# Side-chain changes in a minibinder designed against Listeria ArsD

The target was the arsenical resistance operon trans-acting repressor ArsD from Listeria.

Target sequence: MKKISYYYSSENESEINLEIWKSLQSHNEAARKLHFDWTGIVYEIQLKEVGKVDLPELVKVLLDKKGMKALPILVVNEEVYKYGEFSVAYAVEELLDVGVSIQIEE

Starting binder sequence: SDLTVRIVFFPRGALSDEERVDAYVDAIGRLIRRIKRKEIALEGGDPEVARRLRRGQRLLRLVIRQFTNAFSEAGAREIRARVAAIRREVAQ

Folding the sequences together gives this model.
């Protein structure tokens, strides 16, 4: 099980990054089974807006040291995985062993 | 109608690096061409078209920034070159 928590500020967060996480979070039972069949990975996604949720100690410490530029903070199984400037798409590919792309629809 | 971006997930290794670059460039090219169509429609001065155009341009920049970094340096370089070529073609 990979328990993933993404701590972010709504003022500075990219719409595309949030859409990646929301898409994973919204996966139904069939999609999650397909992902497990591909990878053997079970995952849980939580989106945590700073200022609206209680923060765990590891997040508070990082924010105290770095200020708001520490955001976003990506926590996996209660350890900081990445923070600040990084590609969410690449982090997802690495953590969940999948390819991530986009499609444009009208 | 507004552009919609859909996030797609697929098995890692199902596509070669070249195939991933091709699919990504195709998606970006579609966005660039749809933005150009809105620019042409804006010749009528419609404020709603102008608003949607600015939104589409912002989305394009975000998509390029966030997804190109998921590729190797060589892949990212190829993507940027091919995207620039599409922009030149559309600008004619």
């Amino acid at each position: 099980m990979k328990k993933i928590s993404y701590y972010y500020s709504s003022e500075n967060e990219s719409e595309i990054n949030l859409e990646i996480w929301k898409s994973l979070q919204s996966h139904n039972e069939a999609a999650r089974k397909l992902h497990f069949d591909w990878t053997g990975i079970v995952y849980e996604i939580q989106l945590k807006e700073v200022g609206k949720v209680d923060l765990p100690e590891l997040v508070k410490v990082l924010l105290d040291k770095k200020g708001m530029k520490a955001l976003p903070i990506l926590v996996v199984n209660e350890e900081v995985y990445k923070y600040g400037e990084f590609s969410v798409a690449y982090a997802v590919e690495e953590l969940l062993d999948v390819g991530v792309s986009i499609q444009i629809e009208e | 109608s507004d552009l919609t971006v859909r996030i797609v997930f697929f098995p890692r290794g199902a596509l070669s690096d070249e195939e991933r670059v091709d699919a990504y460039v195709d998606a970006i090219g579609r966005l660039i061409r749809r933005i150009k169509r809105k620019e042409i429609a804006l010749e009528g001065g419609d404020p709603e078209v102008a608003r949607r155009l600015r939104r589409g341009q912002r989305l394009l920049r975000l998509v390029i920034r966030q997804f190109t970094n998921a590729f190797s340096e060589a892949g990212a370089r190829e993507i940027r070159a091919r995207v620039a070529a599409i922009r030149r073609e559309v600008a004619q």

All structures and binding outcomes described here were predicted computationally, and none was measured.

## Round 1: Phe67Ile

Phe67Ile, in the binder's second helix, left predicted affinity about the same. The phenyl ring had lain against target Ile16, Ile20, Ala89, Val100, Ser101 and Ile102, whereas isoleucine found no lasting partner. New packing by binder Ile7 and Phe10 may have compensated. The starting design remained the incumbent.

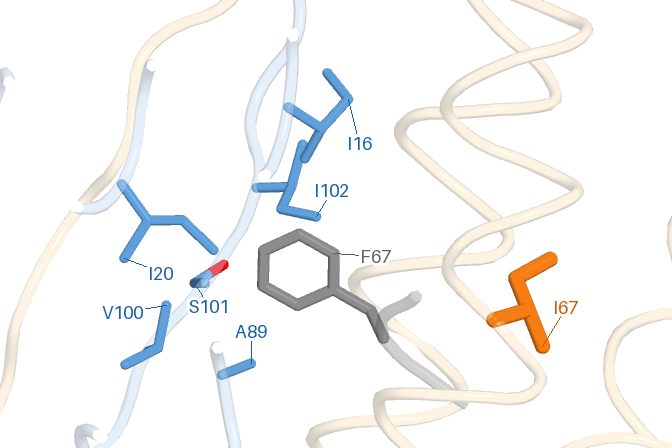
Phe67Ile, with the old side chain gray, the new one orange and target residues, including Ile16, Ala89 and Ile102, blue. Each close-up shows one of several predicted models, with close polar atoms joined by dashes; the text goes by what most predictions agree on, which may be fewer bonds.

## Round 2: Phe10Leu

Phe10Leu was predicted to impair binding and was dropped. In the binder's first strand, Phe10 had formed a backbone hydrogen bond with target Gly99 and covered Gly99 and Val100. The variant could not be placed reliably on ArsD. A flat ring may fit over glycine better than branched leucine does.

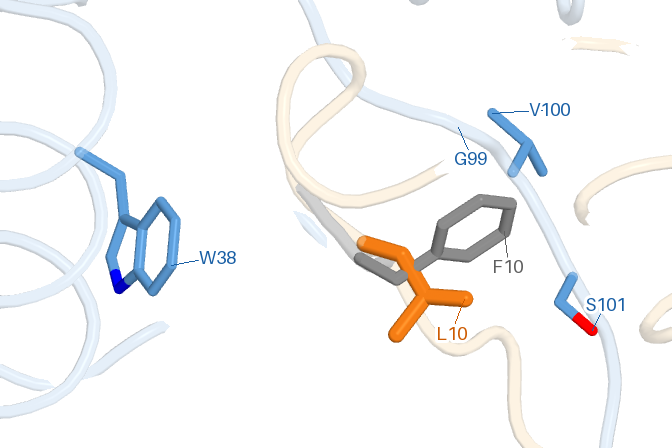
Phe10Leu beside target Gly99 and Val100.

## Round 3: Arg6Glu

The charge reversal Arg6Glu made no appreciable difference in silico and was not kept. This strand position retained its backbone hydrogen bond to target Gln103, while a salt bridge with target Glu105 gave way to two neighboring negative charges. The bridge therefore seemed to contribute little.

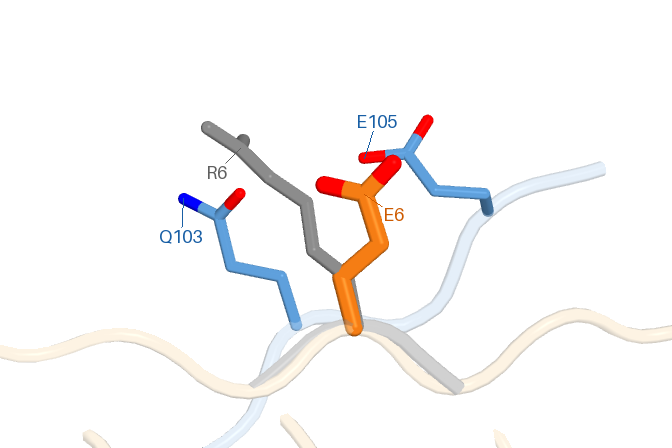
Arg6Glu with target Gln103 and Glu105.

## Round 4: Ile7Trp and Pro11Ala

With Ile7Trp and Pro11Ala, predicted affinity was lower, and the incumbent stayed. Binder Ile7 had rested against the target helix at Glu19, Ile20 and Ser23, while Pro11, in the loop after the strand, had met target Trp38. No dependable binding geometry emerged. Crowding by the new indole, loss of proline packing, or both could have been responsible.

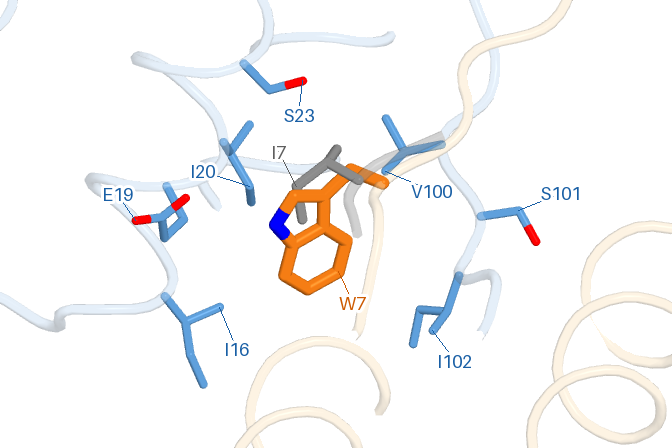
Ile7Trp near target Glu19, Ile20 and Ser23.

## Round 5: Asp2Tyr

Asp2Tyr underperformed the incumbent in silico and was discarded. Asp2, in the binder's N-terminal loop, had only grazed target Glu105 and Glu106, yet the variant's placement became uncertain. Such marginal contacts did not explain the result.

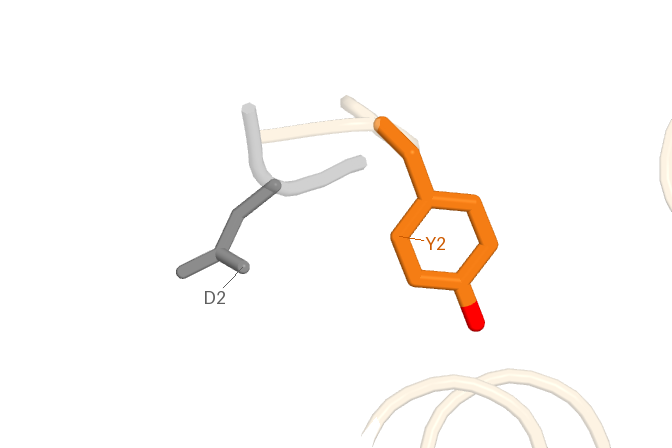
Asp2Tyr, with no target residue near enough to be drawn.

## Round 6: Leu3Lys and Ile7Glu

Together, Leu3Lys and Ile7Glu were expected to reduce affinity, and neither was retained. Binder loop residue Leu3 had scarcely reached target Ile104 and Glu105, whereas Ile7 had packed against target Glu19, Ile20 and Ser23. The new complex was poorly defined. A carboxylate beside acidic and nonpolar side chains was plausibly unfavorable, although its effect was not isolated.

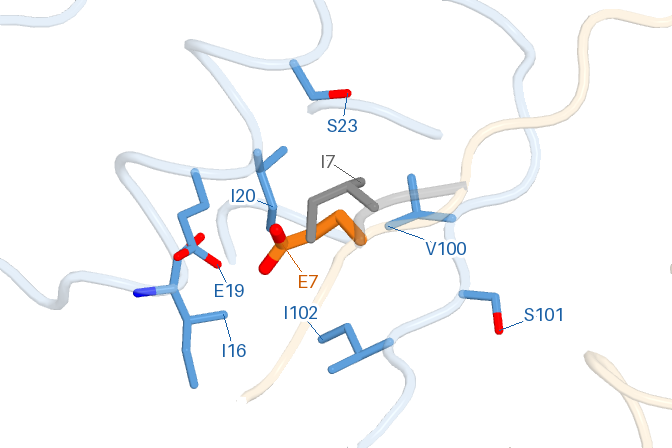
Ile7Glu alongside target Glu19, Ile20 and Ser23.

## Round 7: Phe9Leu and Pro11Leu

The modelled interaction got weaker with Phe9Leu and Pro11Leu, so the incumbent stood. From the binder strand, Phe9 had reached target Ser23, Leu24, His27 and Val100, and binder Pro11 had leaned on target Trp38. The variant had no convincing docked arrangement. Leucine may have underfilled the aromatic site or loosened a loop that proline had constrained.

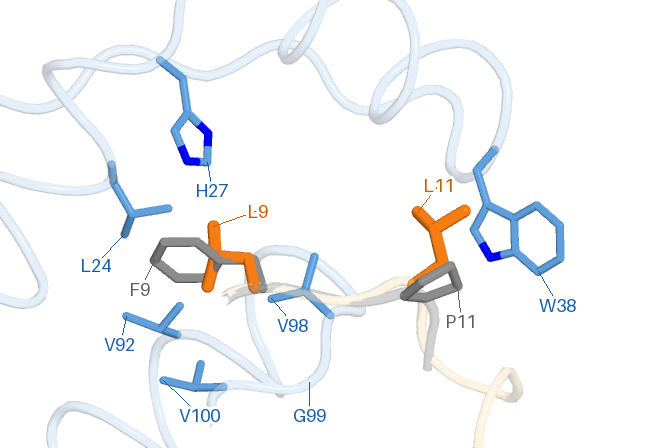
Phe9Leu and Pro11Leu among target Leu24, His27, Trp38 and Val100.

## Round 8: Arg34Tyr

Arg34Tyr gave a far higher predicted affinity, and this variant became the incumbent. In the binder's first helix, Arg34 had both packed against target Glu106 and formed a salt bridge with it, but tyrosine kept only the packing. Elsewhere, binder Ile7 and Phe10 gained contact with target Ile102 and Ser101, respectively, while some other packing was lost. A rigid ring may have steadied this end of the interface, but the contacts did not account for so large an effect.

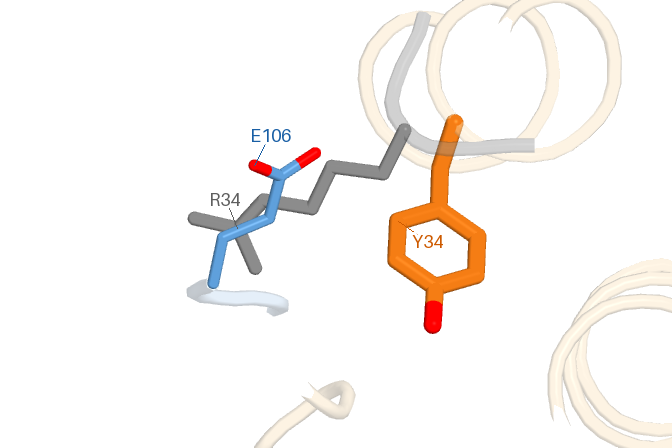
Arg34Tyr beside target Glu106, with the old binder superimposed on the new pose.

## Round 9: Arg6Glu and Val8Ser

Arg6Glu with Val8Ser performed about as well as the incumbent in silico and was not adopted. Glutamate again sacrificed the salt bridge to target Glu105, and serine replaced valine's packing against target Gln103 with a hydrogen bond. Both positions kept their backbone bonds to the target strand, which perhaps mattered more than these side chains.

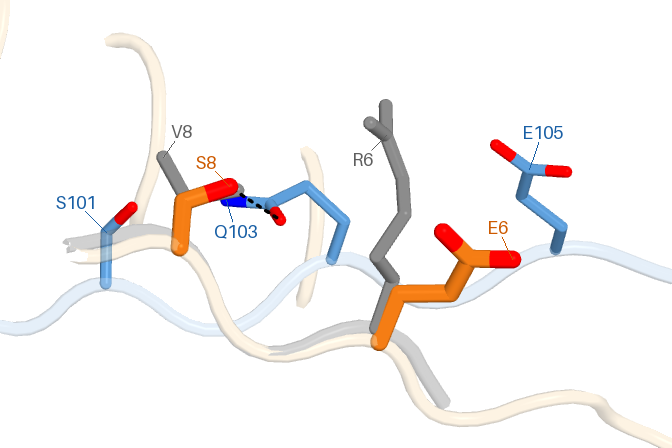
Arg6Glu and Val8Ser with target Ser101, Gln103 and Glu105.

## Round 10: Val8Phe

Predicted affinity was lower for Val8Phe, which was rejected. Like valine, phenylalanine bonded through its backbone to target Ser101 and lay against target Gln103. Binder Gln66 lost contact with target Ala89, but other contacts formed. The ring may have been too bulky for this strand position, though the contacts offered no clear cause.

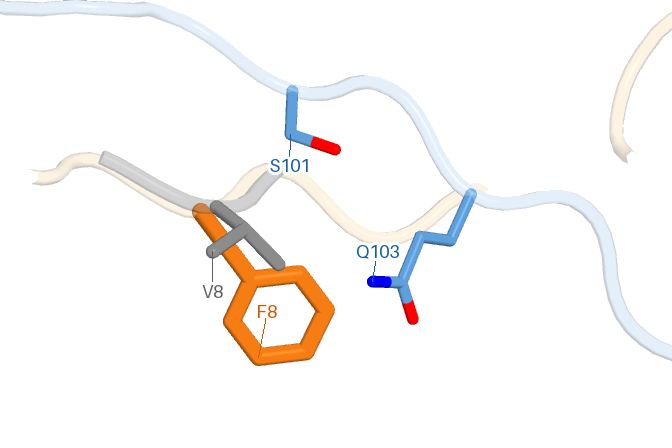
Val8Phe next to target Ser101 and Gln103.

## Round 11: Ala70Leu

Ala70Leu was predicted to improve binding and joined Tyr34 in the incumbent. On the binder's second helix, alanine had engaged only target Tyr90. Leucine gave up a backbone hydrogen bond to that residue but spanned target Ala89, Tyr90 and Glu93, and nearby binder Phe67 gained packing against target Val100 and Ser101. The longer nonpolar side chain probably filled space that a methyl group had left open.

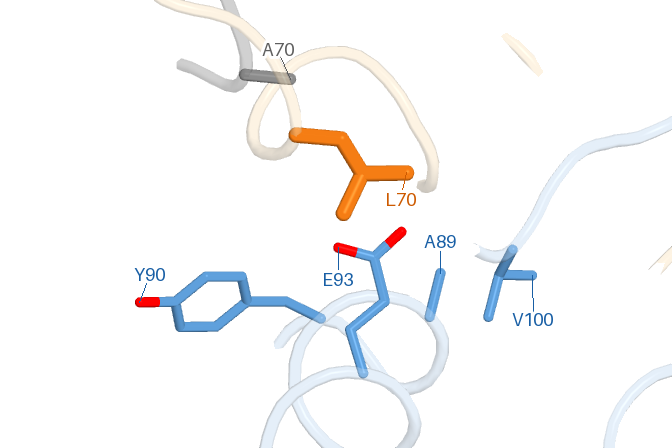
Ala70Leu with target Ala89, Tyr90 and Glu93.

## Round 12: Tyr24Leu and Leu62Gly

With Tyr24Leu and Leu62Gly, the modelled interaction got stronger, and both changes were carried forward. In the binder's first helix, Tyr24 had lacked a consistent target partner, while leucine brushed target Ile102. In the second, Leu62 had pressed against target Ser14 and Ile16, while glycine only skimmed the latter. Binder Val63 and Gln66 gained packing against target Ile16 and Asn17, respectively, although the hydrogen bond to Asn17 was lost. Reduced bulk may have let the helices settle, but neither change could be credited alone.

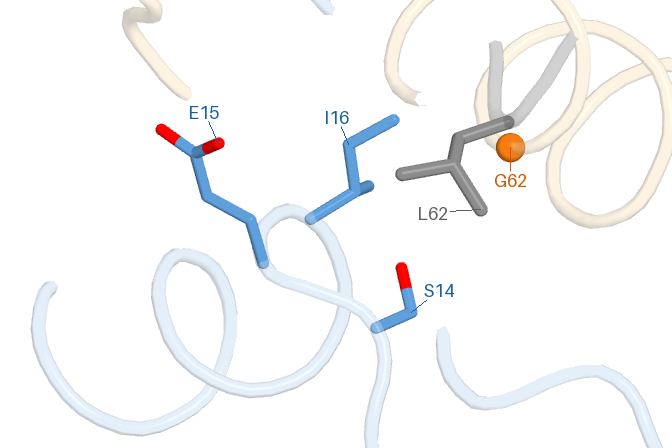
Leu62Gly near target Ser14, Glu15 and Ile16.

## Round 13: Asp2Ala and Leu70Tyr

The combination of Asp2Ala and Leu70Tyr underperformed in silico and was set aside. Binder position 2 remained at the fringe of the interface. Tyrosine contacted target Ala89 and Tyr90 and hydrogen-bonded to their backbone, but lacked leucine's contact with target Glu93. Binder Arg20 also lost its hydrogen bond to target Val100. The ring may have fitted less well, although Asp2Ala could also have contributed, given the earlier sensitivity of that position.

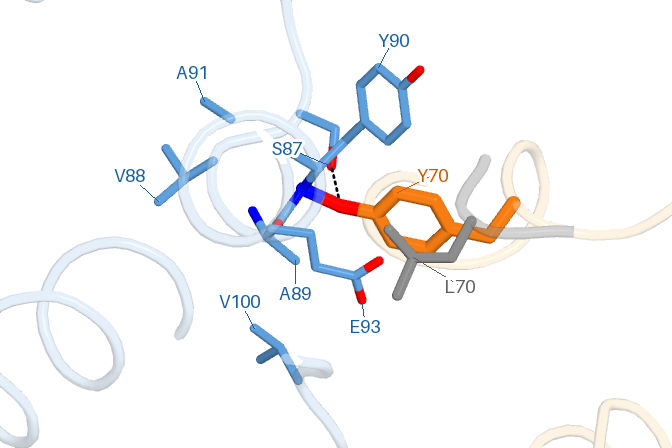
Leu70Tyr beside target Ala89, Tyr90 and Glu93.

## Round 14: Ile7Phe and Phe67His

Ile7Phe with Phe67His was expected to reduce affinity, leaving the incumbent in place. Binder Phe7 kept isoleucine's contacts and added target Ile16 and Val100. Binder His67 retained target Ile102 but lost Ala89, Val100 and Ser101. Because isoleucine had been tolerated at position 67 in the starting design, histidine's polarity or crowding at position 7 seemed likelier causes than lost packing alone.

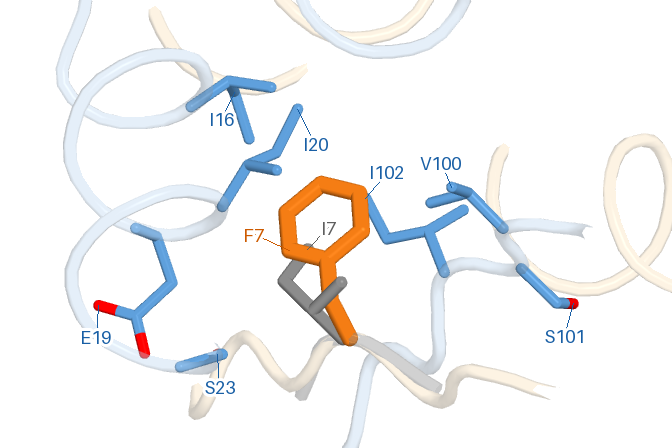
Ile7Phe among target Ile16, Glu19, Ile20, Val100 and Ile102.

## Round 15: Arg6Lys

Arg6Lys had little effect on predicted affinity and was not taken up. Lysine preserved the backbone bond to target Gln103 and the salt bridge with target Glu105, against which it also packed, as befitted an exchange of long cationic side chains.

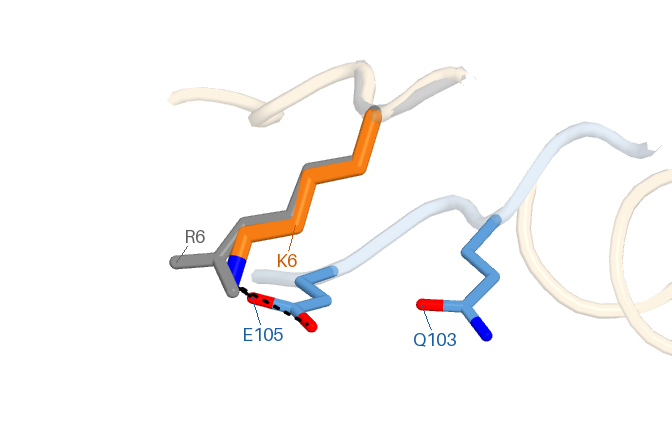
Arg6Lys alongside target Gln103 and Glu105.

## Round 16: Val8Ile and Arg65Gln

After Val8Ile and Arg65Gln, the modelled interaction was about as strong as before, and the incumbent was retained. Isoleucine added packing against target Ser101, while glutamine, on the binder's second helix, lost arginine's salt bridge with target Glu85. The effects may have been small or may have cancelled.

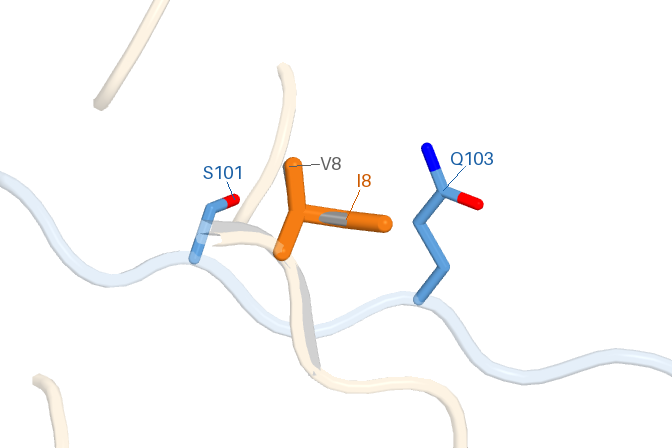
Val8Ile with target Ser101 and Gln103.

## Round 17: Arg37Ile

Arg37Ile was predicted to leave binding essentially unchanged and was not kept. Arginine had reached from the binder's first helix to form a salt bridge with target Glu106, whereas isoleucine made no persistent contact. An ion pair at the end of the target chain was perhaps too exposed to water to add much.

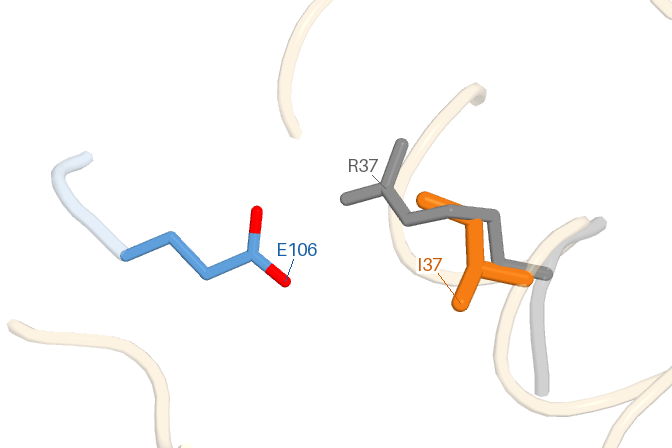
Arg37Ile near target Glu106.

## Round 18: Val63Ala

Val63Ala roughly matched the incumbent in silico and did not replace it. Valine, on the binder's second helix, had packed against target Ile16 and Ile102, which alanine hardly reached. That packing appeared dispensable.

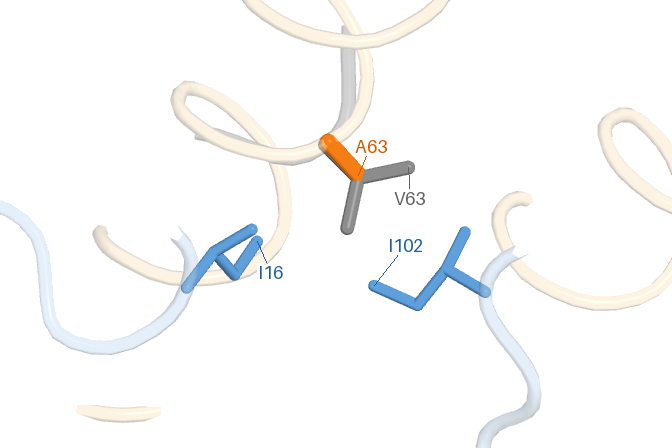
Val63Ala beside target Ile16 and Ile102.

## Final design and target preferences

The best design carried Tyr24Leu, Arg34Tyr, Leu62Gly and Ala70Leu. It far outperformed the starting binder in silico, and its interface was predicted with confidence.

Final binder sequence: SDLTVRIVFFPRGALSDEERVDALVDAIGRLIRYIKRKEIALEGGDPEVARRLRRGQRLLRGVIRQFTNLFSEAGAREIRARVAAIRREVAQ

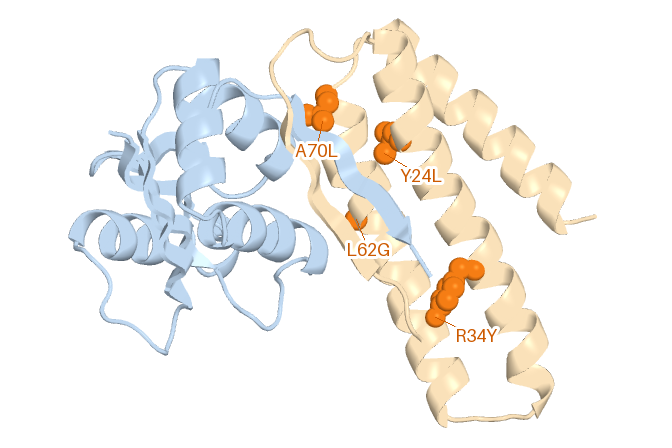
The final complex, with the target pale blue, the binder pale orange and side chains that differ from the start as orange spheres.

The predictions favored a binder strand whose backbone at positions 4, 6, 8 and 10 paired with target Glu105, Gln103, Ser101 and Gly99. Along it, they preferred phenylalanine to leucine at position 10 and a modest side chain at position 8. They also supported keeping aliphatic Ile7, aromatic Phe9 and rigid Pro11, although these were only altered alongside another change. On the binder helices, they favored tyrosine at 34 against target Glu106, leucine at 70 across target Ala89, Tyr90 and Glu93, and the smaller pair Leu24 and Gly62.

Salt bridges from binder positions 6 and 37 seemed to matter little, and positions 63 and 67 each tolerated a smaller nonpolar residue. The predictions argued against tyrosine at 2 and phenylalanine at 8 and, less certainly because the changes were paired, against an aromatic or acidic residue at 7, histidine at 67 and tyrosine at 70.